The starting design is a nanobody modelled against the small subunit of an NAD(P)H-binding nitrite reductase from Actinomycetes, possibly a single domain of it. It rests on target loops, mainly through CDR2 and CDR3. Every structure and binding effect described here is computed, not measured.

Target: MTTSTPPIPTTPTQAGPDIEPAWTAVCRYEELAPERGVAALVGGTQVALFRAYDGRLYAIGNQDPFTGAWVLSRGIVGTRGPRPTVASPLHKQVFDLGTGECLDEEGVAVPVYEIRERAGTVEVKVA

Starting nanobody: QVQLVESGGGLVQAGGSLTLSCVASGRTSSIKTMGWFRQAPGKEREFVAAIFLAGGTTNYADSVKGRFTISRDDAKNTVYLQMNSLKPEETAVYYCAAYGMWFIKLRAERADYWGQGTQVTVSS

Backbone model:
């Protein structure tokens, strides 16, 4: 199966003592389709980004820990009770987008990254 | 091909604090999770804390929540365990462990690498 979509530029647009270090602009908020994931390369880390139906943003590691494939951005977004989720497209394991926990295998999770919208720009912090 | 070296153990009074360090070297890019276990004499090794080497995910044994904090410094390939409000029953050898997978609940038998251990003694 193919890897993620083309990466979004990760070059910082500003530097200096007054900026928030490690936040990277990745895309415009309006470019994110609700209930669909995109892959972004942020500082050498491949991140899966999601915009939920209610507009909240989530960022997790893009690698499926069970297969090693970089595919979680292509997963099926859903919910399990109050939990926003993504199901891996390969083996259908379901991950909580907020915590990174695999809901189908105890003790396994994926990394979770901070993500925010700021003046129409989506920013991710991987450090 | 990963070496883990703990340091920071020693003798401390009950209620005191101690910081343990674990420095990883070698092929560290394969390591995804690190954590701490401890083993008191005559007891099995027990989980203390875990941290993912990406993002902000941590996990703690119930017995140490609120008193211990695990953290990392990626530039130094080092994981720390800050131990506050130490109790005499926390006297043990503390071991650093590393895993090639993202495990939030660590099991000792799944560890890929172990450090040599560092002794922590909490006097009453």
């Amino acid at each position: 199966m193919t890897t993620s979509t083309p990466p979004i530029p990760t070059t910082p647009t500003q530097a200096g003592p007054d900026i928030e270090p490690a936040w990277t602009a990745v895309c415009r908020y309006e470019e994110l389709a609700p209930e669909r994931g995109v892959a972004a390369l942020v500082g050498g880390t491949q991140v899966a980004l999601f915009r939920a139906y209610d507009g909240r943003l989530y960022a997790i590691g893009n690698q499926d820990p069970f297969t090693g494939a970089w595919v979680l951005s292509r997963g099926i977004v859903g919910t399990r009770g109050p939990r926003p989720t993504v199901a891996s497209p390969l083996h259908k394991q379901v991950f909580d987008l907020g915590t990174g926990e695999c809901l189908d295998e105890e003790g396994v999770a994926v990394p979770v990254y901070e993500i925010r919208e700021r003046a129409g720009t989506v920013e991710v912090k991987v450090a | 091909q990963v070496q883990l070296v703990e340091s920071g153990g020693g003798l401390v009074q009950a209620g005191g604090s101690l910081t343990l360090s674990c420095v990883a070297s070698g092929r560290t890019s394969s390591i995804k999770t690190m954590g701490w276990f401890r083993q008191a004499p005559g007891k099995e090794r027990e989980f203390v804390a875990a941290i993912f080497l990406a993002g902000g995910t941590t996990n703690y044994a119930d017995s140490v929540k609120g008193r211990f904090t695990i953290s990392r410094d990626d530039a130094k390939n080092t994981v720390y365990l800050q131990m506050n409000s130490l109790k005499p029953e926390e006297t043990a050898v503390y071991y650093c462990a590393a895993y090639g997978m993202w495990f939030i609940k660590l099991r000792a038998e799944r560890a890929d690498y172990w450090g040599q251990g560092t002794q922590v003694t909490v006097s009453s």

Numbering is sequential along each chain, not by an antibody scheme. In CDR2, F52 and A54 lie against the target's A109–Y113 region. In CDR3, M101 meets target P65, while W102 through K105 follow the target's E106–P111 stretch, with W102 and I104 making backbone hydrogen bonds to A109 and G107. Each variant is built from, and compared with, the best design so far.

## Variant 1

Problem: The binder's K32, in CDR1, grazes target Q63, and its G55, in CDR2, grazes target P111–Y113 and V126. What do K32→D and G55→T do together?

Solution: Predicted binding is greatly reduced, and no reliable pose emerges. Either the charge reversal or the added bulk could be responsible.

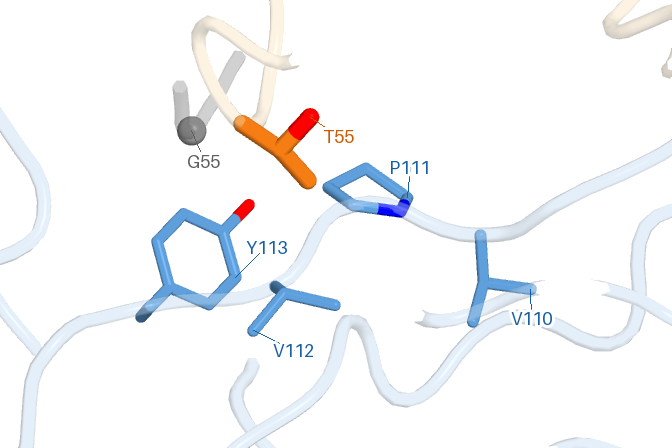
G55→T, laid onto the earlier pose near target V110–Y113, with the old side chain gray, the new one orange and target residues blue. Only one of the repeated predictions is pictured each time, with dashes for its possible hydrogen bonds; some don't hold up in repeat predictions, and the text doesn't count them.

## Variant 2

Problem: F52 packs against target A109, V110 and P111. How does F52→Y fare?

Solution: It is predicted to be strongly deleterious, leaving the pose uncertain. The added hydroxyl may lack room or a partner on this nonpolar patch.

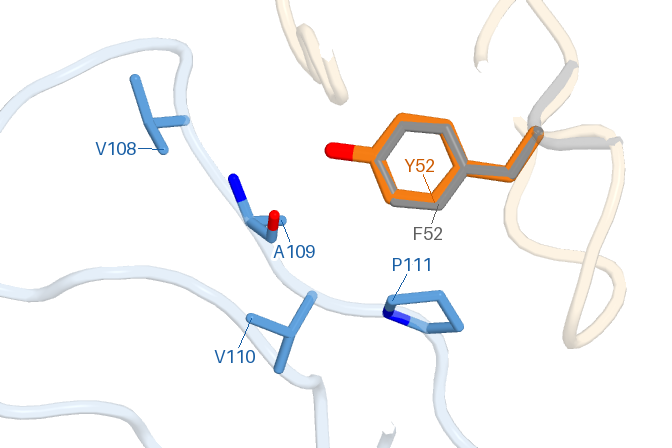
F52→Y, laid onto the earlier pose beside target V108–P111.

## Variant 3

Problem: A54 rests on target P111 and Y113. What follows from A54→L?

Solution: The variant is predicted to bind far worse and has no dependable pose. Leucine is probably too large where a methyl group already reaches the target.

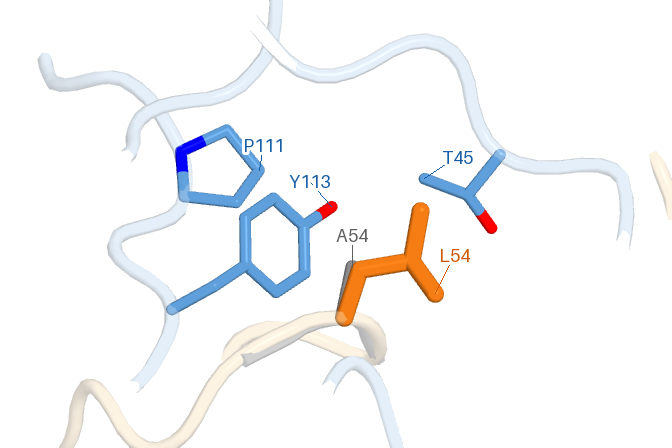
A54→L, overlaid on the earlier pose near target T45, P111 and Y113.

## Variant 4

Problem: G55 only brushes target P111–Y113 and V126. What is the effect of G55→A?

Solution: Predicted binding drops sharply, with no convincing pose. Even a methyl may crowd the target, or the loop may need backbone angles that favor glycine.

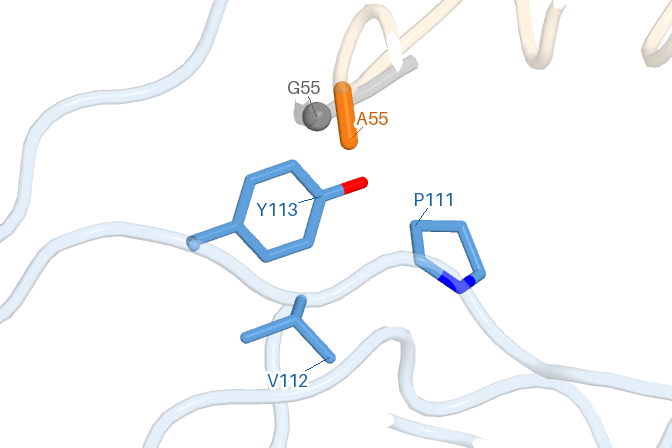
G55→A beside target P111, V112 and Y113.

## Variant 5

Problem: At the same lightly touching position, how does the polar substitution G55→N compare?

Solution: It too is predicted to be strongly deleterious, without a settled pose. Asparagine can often adopt glycine-like turn angles, so lack of space seems plausible.

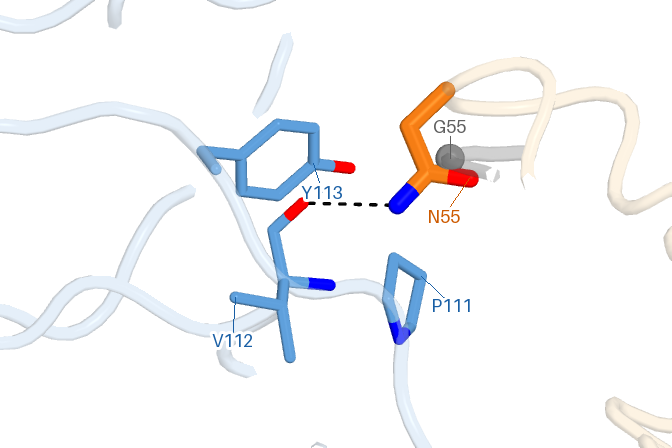
G55→N near target P111–Y113.

## Variant 6

Problem: K32 makes only glancing contact with target Q63. What does K32→R do?

Solution: Predicted binding is improved, and this becomes the best design so far. R32 hydrogen-bonds to Q63 and the pose shifts. Arginine's longer reach and extra donors probably help while preserving the positive charge.

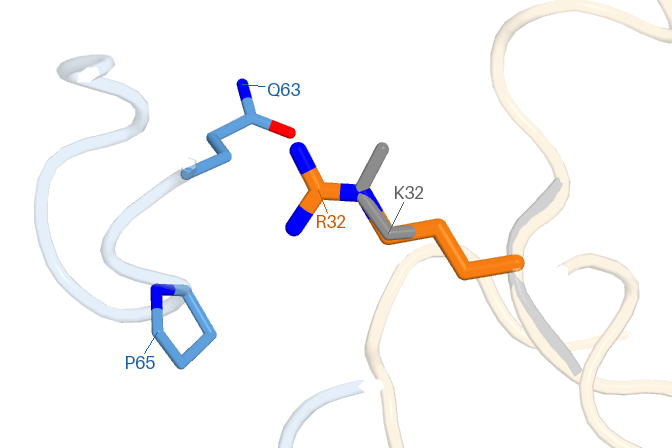
K32→R near target Q63 and P65, with the old binder laid onto the new pose.

## Variant 7

Problem: F103 packs on target V108. K105 lies against target E106 and G107, forming a salt bridge with E106. What happens with F103→R and K105→L?

Solution: The pair is predicted to bind far worse, and no trustworthy pose is found. A charge beside V108 may be costly, but its effect cannot be separated from that of removing the lysine.

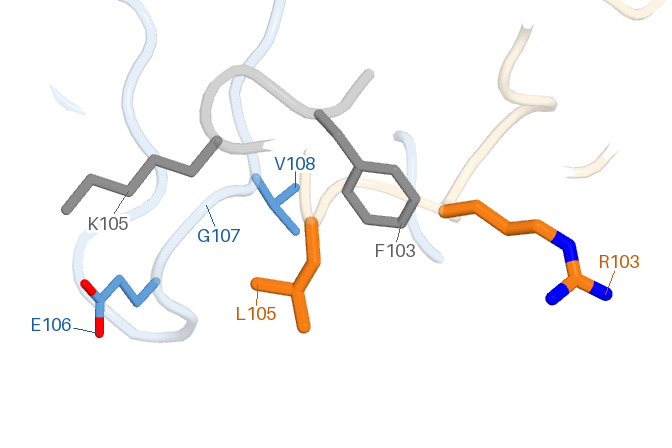
F103→R and K105→L, laid onto the earlier pose along target E106–V108.

## Variant 8

Problem: F52 spans target A109–P111. What is expected of F52→L?

Solution: This mutation is predicted to be beneficial and is carried forward with R32. L52 packs only on A109, and the binder's I104 stops packing on target G107. Lost contacts do not explain a gain, though the tyrosine result also suggests that less bulk fits more easily here.

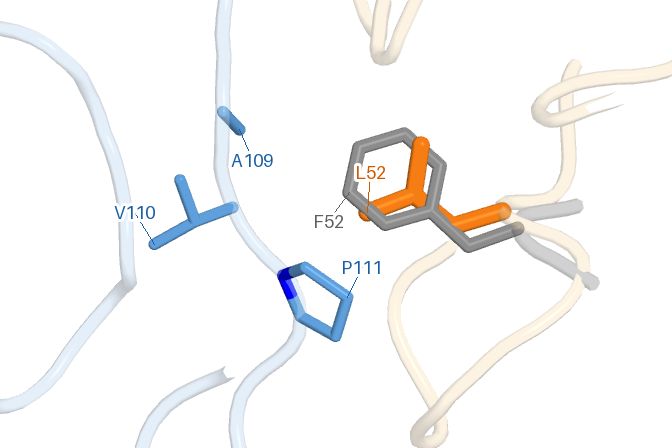
F52→L beside target A109, V110 and P111.

## Variant 9

Problem: I104 now packs on target A109 while keeping its backbone hydrogen bond to G107. How does I104→T fare?

Solution: Predicted binding is reduced, so isoleucine stays. T104 retains the backbone bond but loses the packing, and the binder's M101 loses a contact with target F66. The R32 bond to target Q63, absent from the best design so far, reappears. Threonine probably offers too little nonpolar surface.

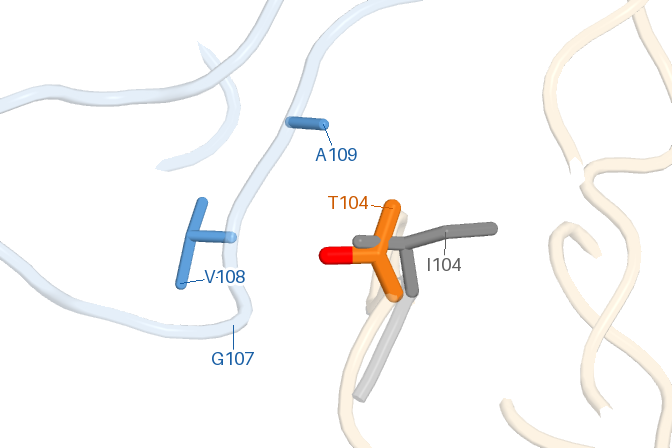
I104→T next to target G107–A109.

## Variant 10

Problem: G55 still skims target P111–Y113. What does G55→V do in this background?

Solution: The variant is predicted to bind much worse, with its pose unresolved. A branched side chain would aggravate either crowding or backbone strain.

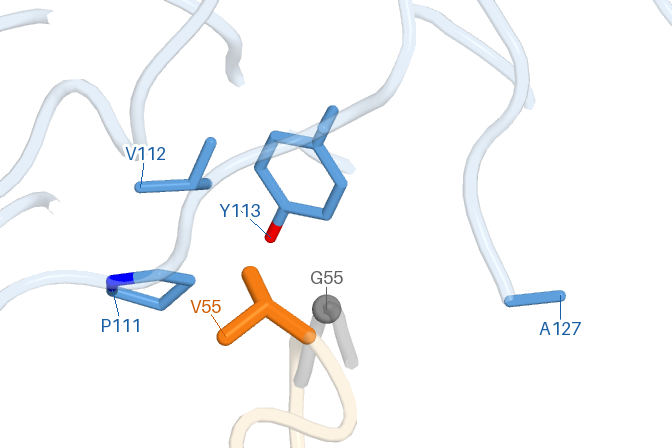
G55→V, overlaid on the earlier pose near target P111–Y113 and A127.

## Variant 11

Problem: T57, in CDR2, lightly contacts target V112. What results from T57→V?

Solution: It is predicted to be strongly deleterious. V57 packs on V112, but the binder's M101 loses its packing on target F66 and V108. A local gain may come at the price of seating CDR3 less well.

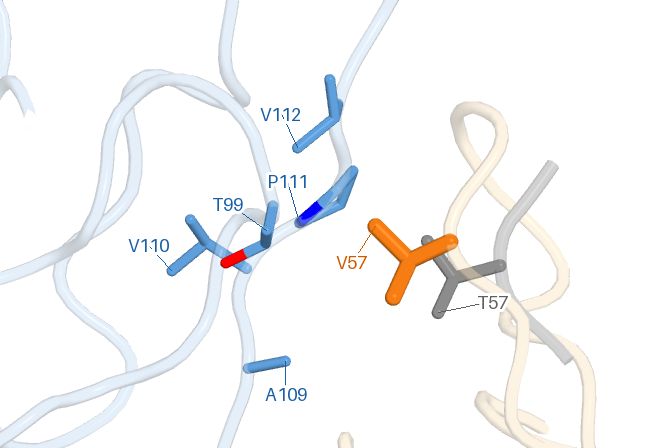
T57→V near target T99 and A109–V112.

## Variant 12

Problem: A54 packs on target P111, and G55 brushes P111–Y113. How do A54→L and G55→N behave together?

Solution: Predicted binding falls steeply, and no reliable pose remains. Each was strongly unfavorable alone in the starting design, and the turn probably still cannot accommodate them.

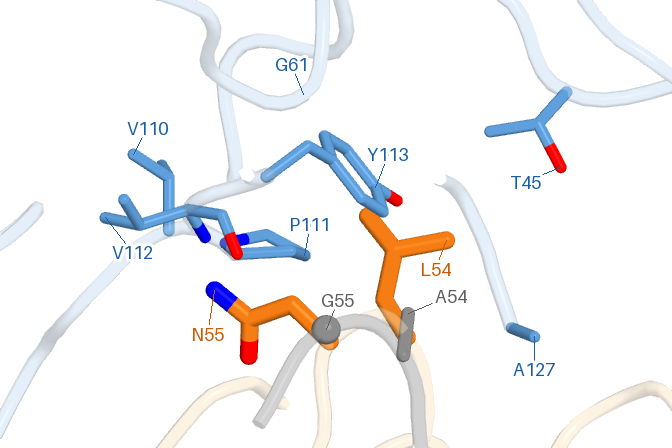
A54→L and G55→N, laid onto the earlier pose near target T45 and V110–Y113.

## Variant 13

Problem: M101 packs on target P65, F66 and V108, while K105 contacts target G107 and forms a salt bridge with E106. What do M101→F and K105→T do?

Solution: Together they are predicted to be beneficial, and both join the best design so far. F101 meets the same residues as methionine did. T105 gives up the salt bridge and makes a backbone hydrogen bond with G107. Aromatic packing, closer backbone pairing or both could account for the gain.

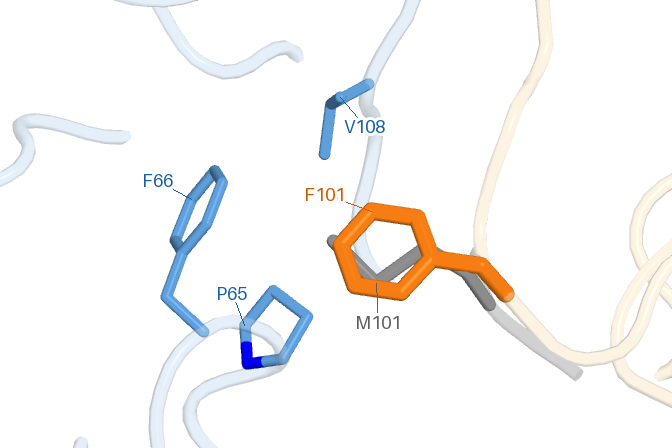
M101→F against target P65, F66 and V108.

## Variant 14

Problem: F103 lies on target V108. What is the effect of F103→I?

Solution: Predicted binding is greatly reduced. I103 merely grazes target G107 and A109. The binder's F101 loses target F66, and W102 loses its backbone bond to A109, although L52 and A54 gain packing on target V110 and Y113, respectively. The ring at 103 likely helps hold CDR3 in position.

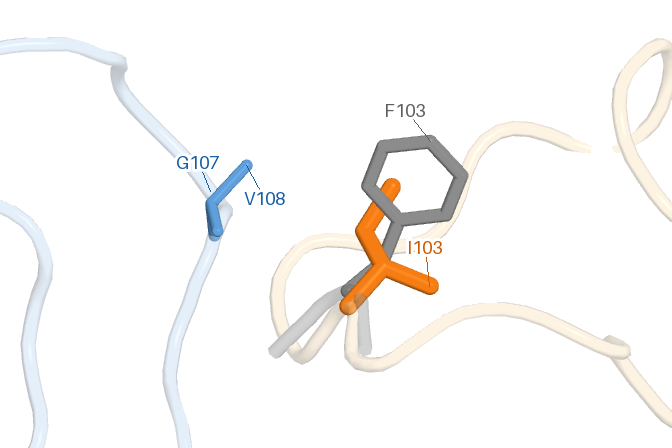
F103→I beside target G107 and V108.

## Variant 15

Problem: F101 contacts target P65, F66 and V108. I104 packs on target G107 and A109 and bonds to the G107 backbone. What follows from F101→L with I104→W?

Solution: The variant is predicted to bind far worse and lacks a credible pose. Leucine may underfill its site or tryptophan may crowd the paired backbones; this variant cannot distinguish the two.

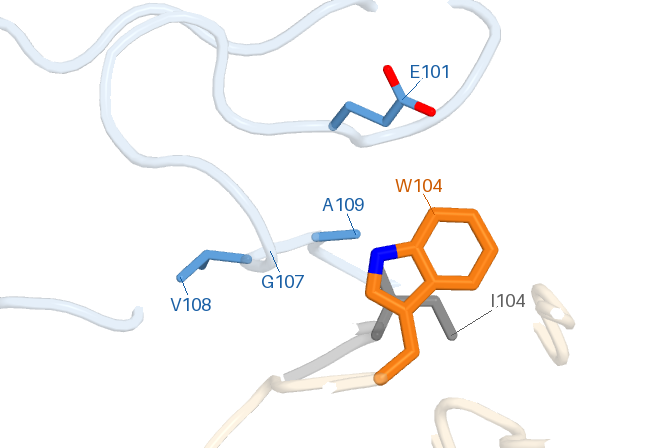
I104→W, laid onto the earlier pose near target E101 and G107–A109.

## Variant 16

Problem: A54 sits on target P111, and F101 on target P65, F66 and V108. How do A54→I and F101→V fare?

Solution: The combination is predicted to be strongly deleterious, again without a clear pose. Added bulk at 54 and lost reach at 101 are both plausible causes.

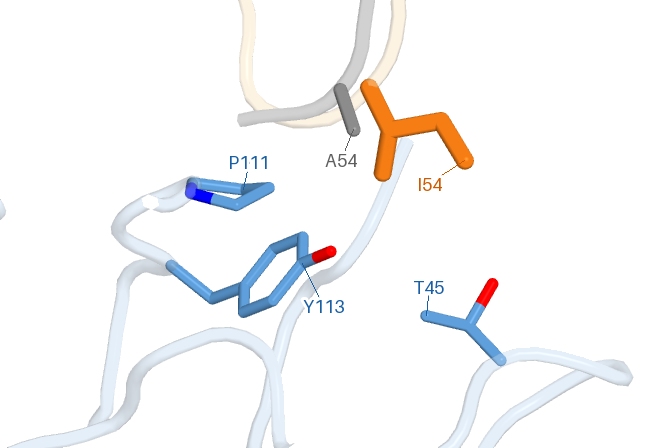
A54→I near target T45, P111 and Y113.

## Variant 17

Problem: F101 packs against target P65, F66 and V108. What does F101→L do alone?

Solution: Predicted binding is much reduced, with no dependable pose. This mutation could by itself account for the outcome of variant 15, so the effect of W104 remains unknown. Leucine may be too short to span a patch that methionine and phenylalanine both cover.

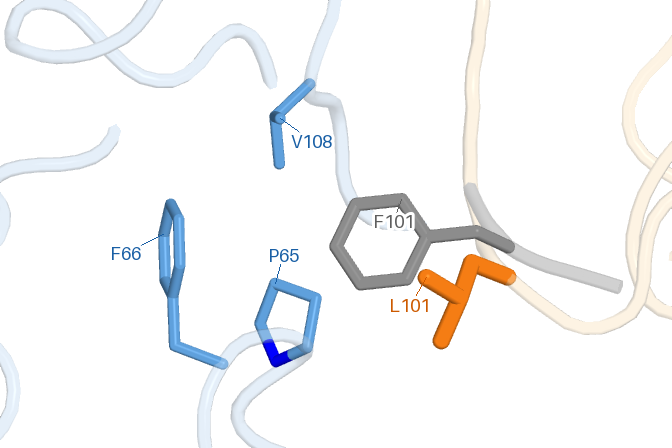
F101→L beside target P65, F66 and V108.

## The resulting design

The best design overall is variant 13, carrying K32→R, F52→L, M101→F and K105→T. It is predicted to bind far better than the starting design, and its interface is modelled with confidence.

Final nanobody: QVQLVESGGGLVQAGGSLTLSCVASGRTSSIRTMGWFRQAPGKEREFVAAILLAGGTTNYADSVKGRFTISRDDAKNTVYLQMNSLKPEETAVYYCAAYGFWFITLRAERADYWGQGTQVTVSS

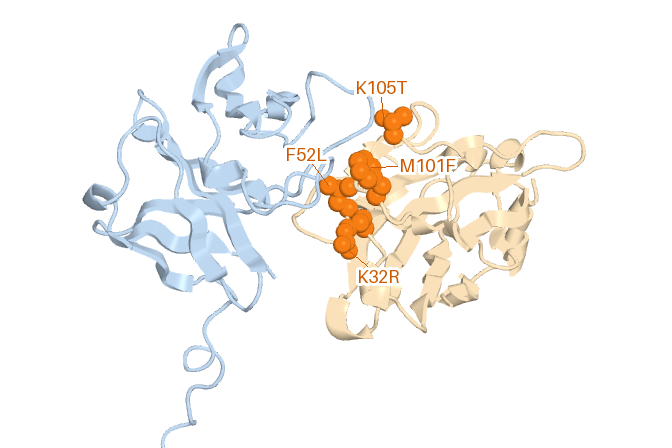
The whole final complex, with the target pale blue, the binder pale orange and side chains that differ from the start as orange spheres.

## What this target wants

The predictions favor backbone pairing supported by nonpolar packing. The binder's W102 bonds to the backbone of target A109, I104 and T105 to that of G107, and G56 to that of V112. Around these bonds, they favor a long hydrophobic side chain at 101 to cover target P65, F66 and V108, phenylalanine at 103 on V108, and isoleucine over threonine at 104. W102 also packs on target P65 and P111, though no replacement was tried.

In CDR2, the predictions favor leucine at 52 against target A109, alanine at 54 against P111, glycine at 55 and threonine at 57. Arginine is preferred to lysine at 32, although its bond to target Q63 is not a lasting feature. The salt bridge to target E106 appears dispensable, at least alongside F101.

The changes to avoid, on these predictions, are tyrosine at 52, extra bulk at 54 or 55, leucine at 101, loss of the ring at 103, and mutations such as T57→V that add a local contact while loosening CDR3.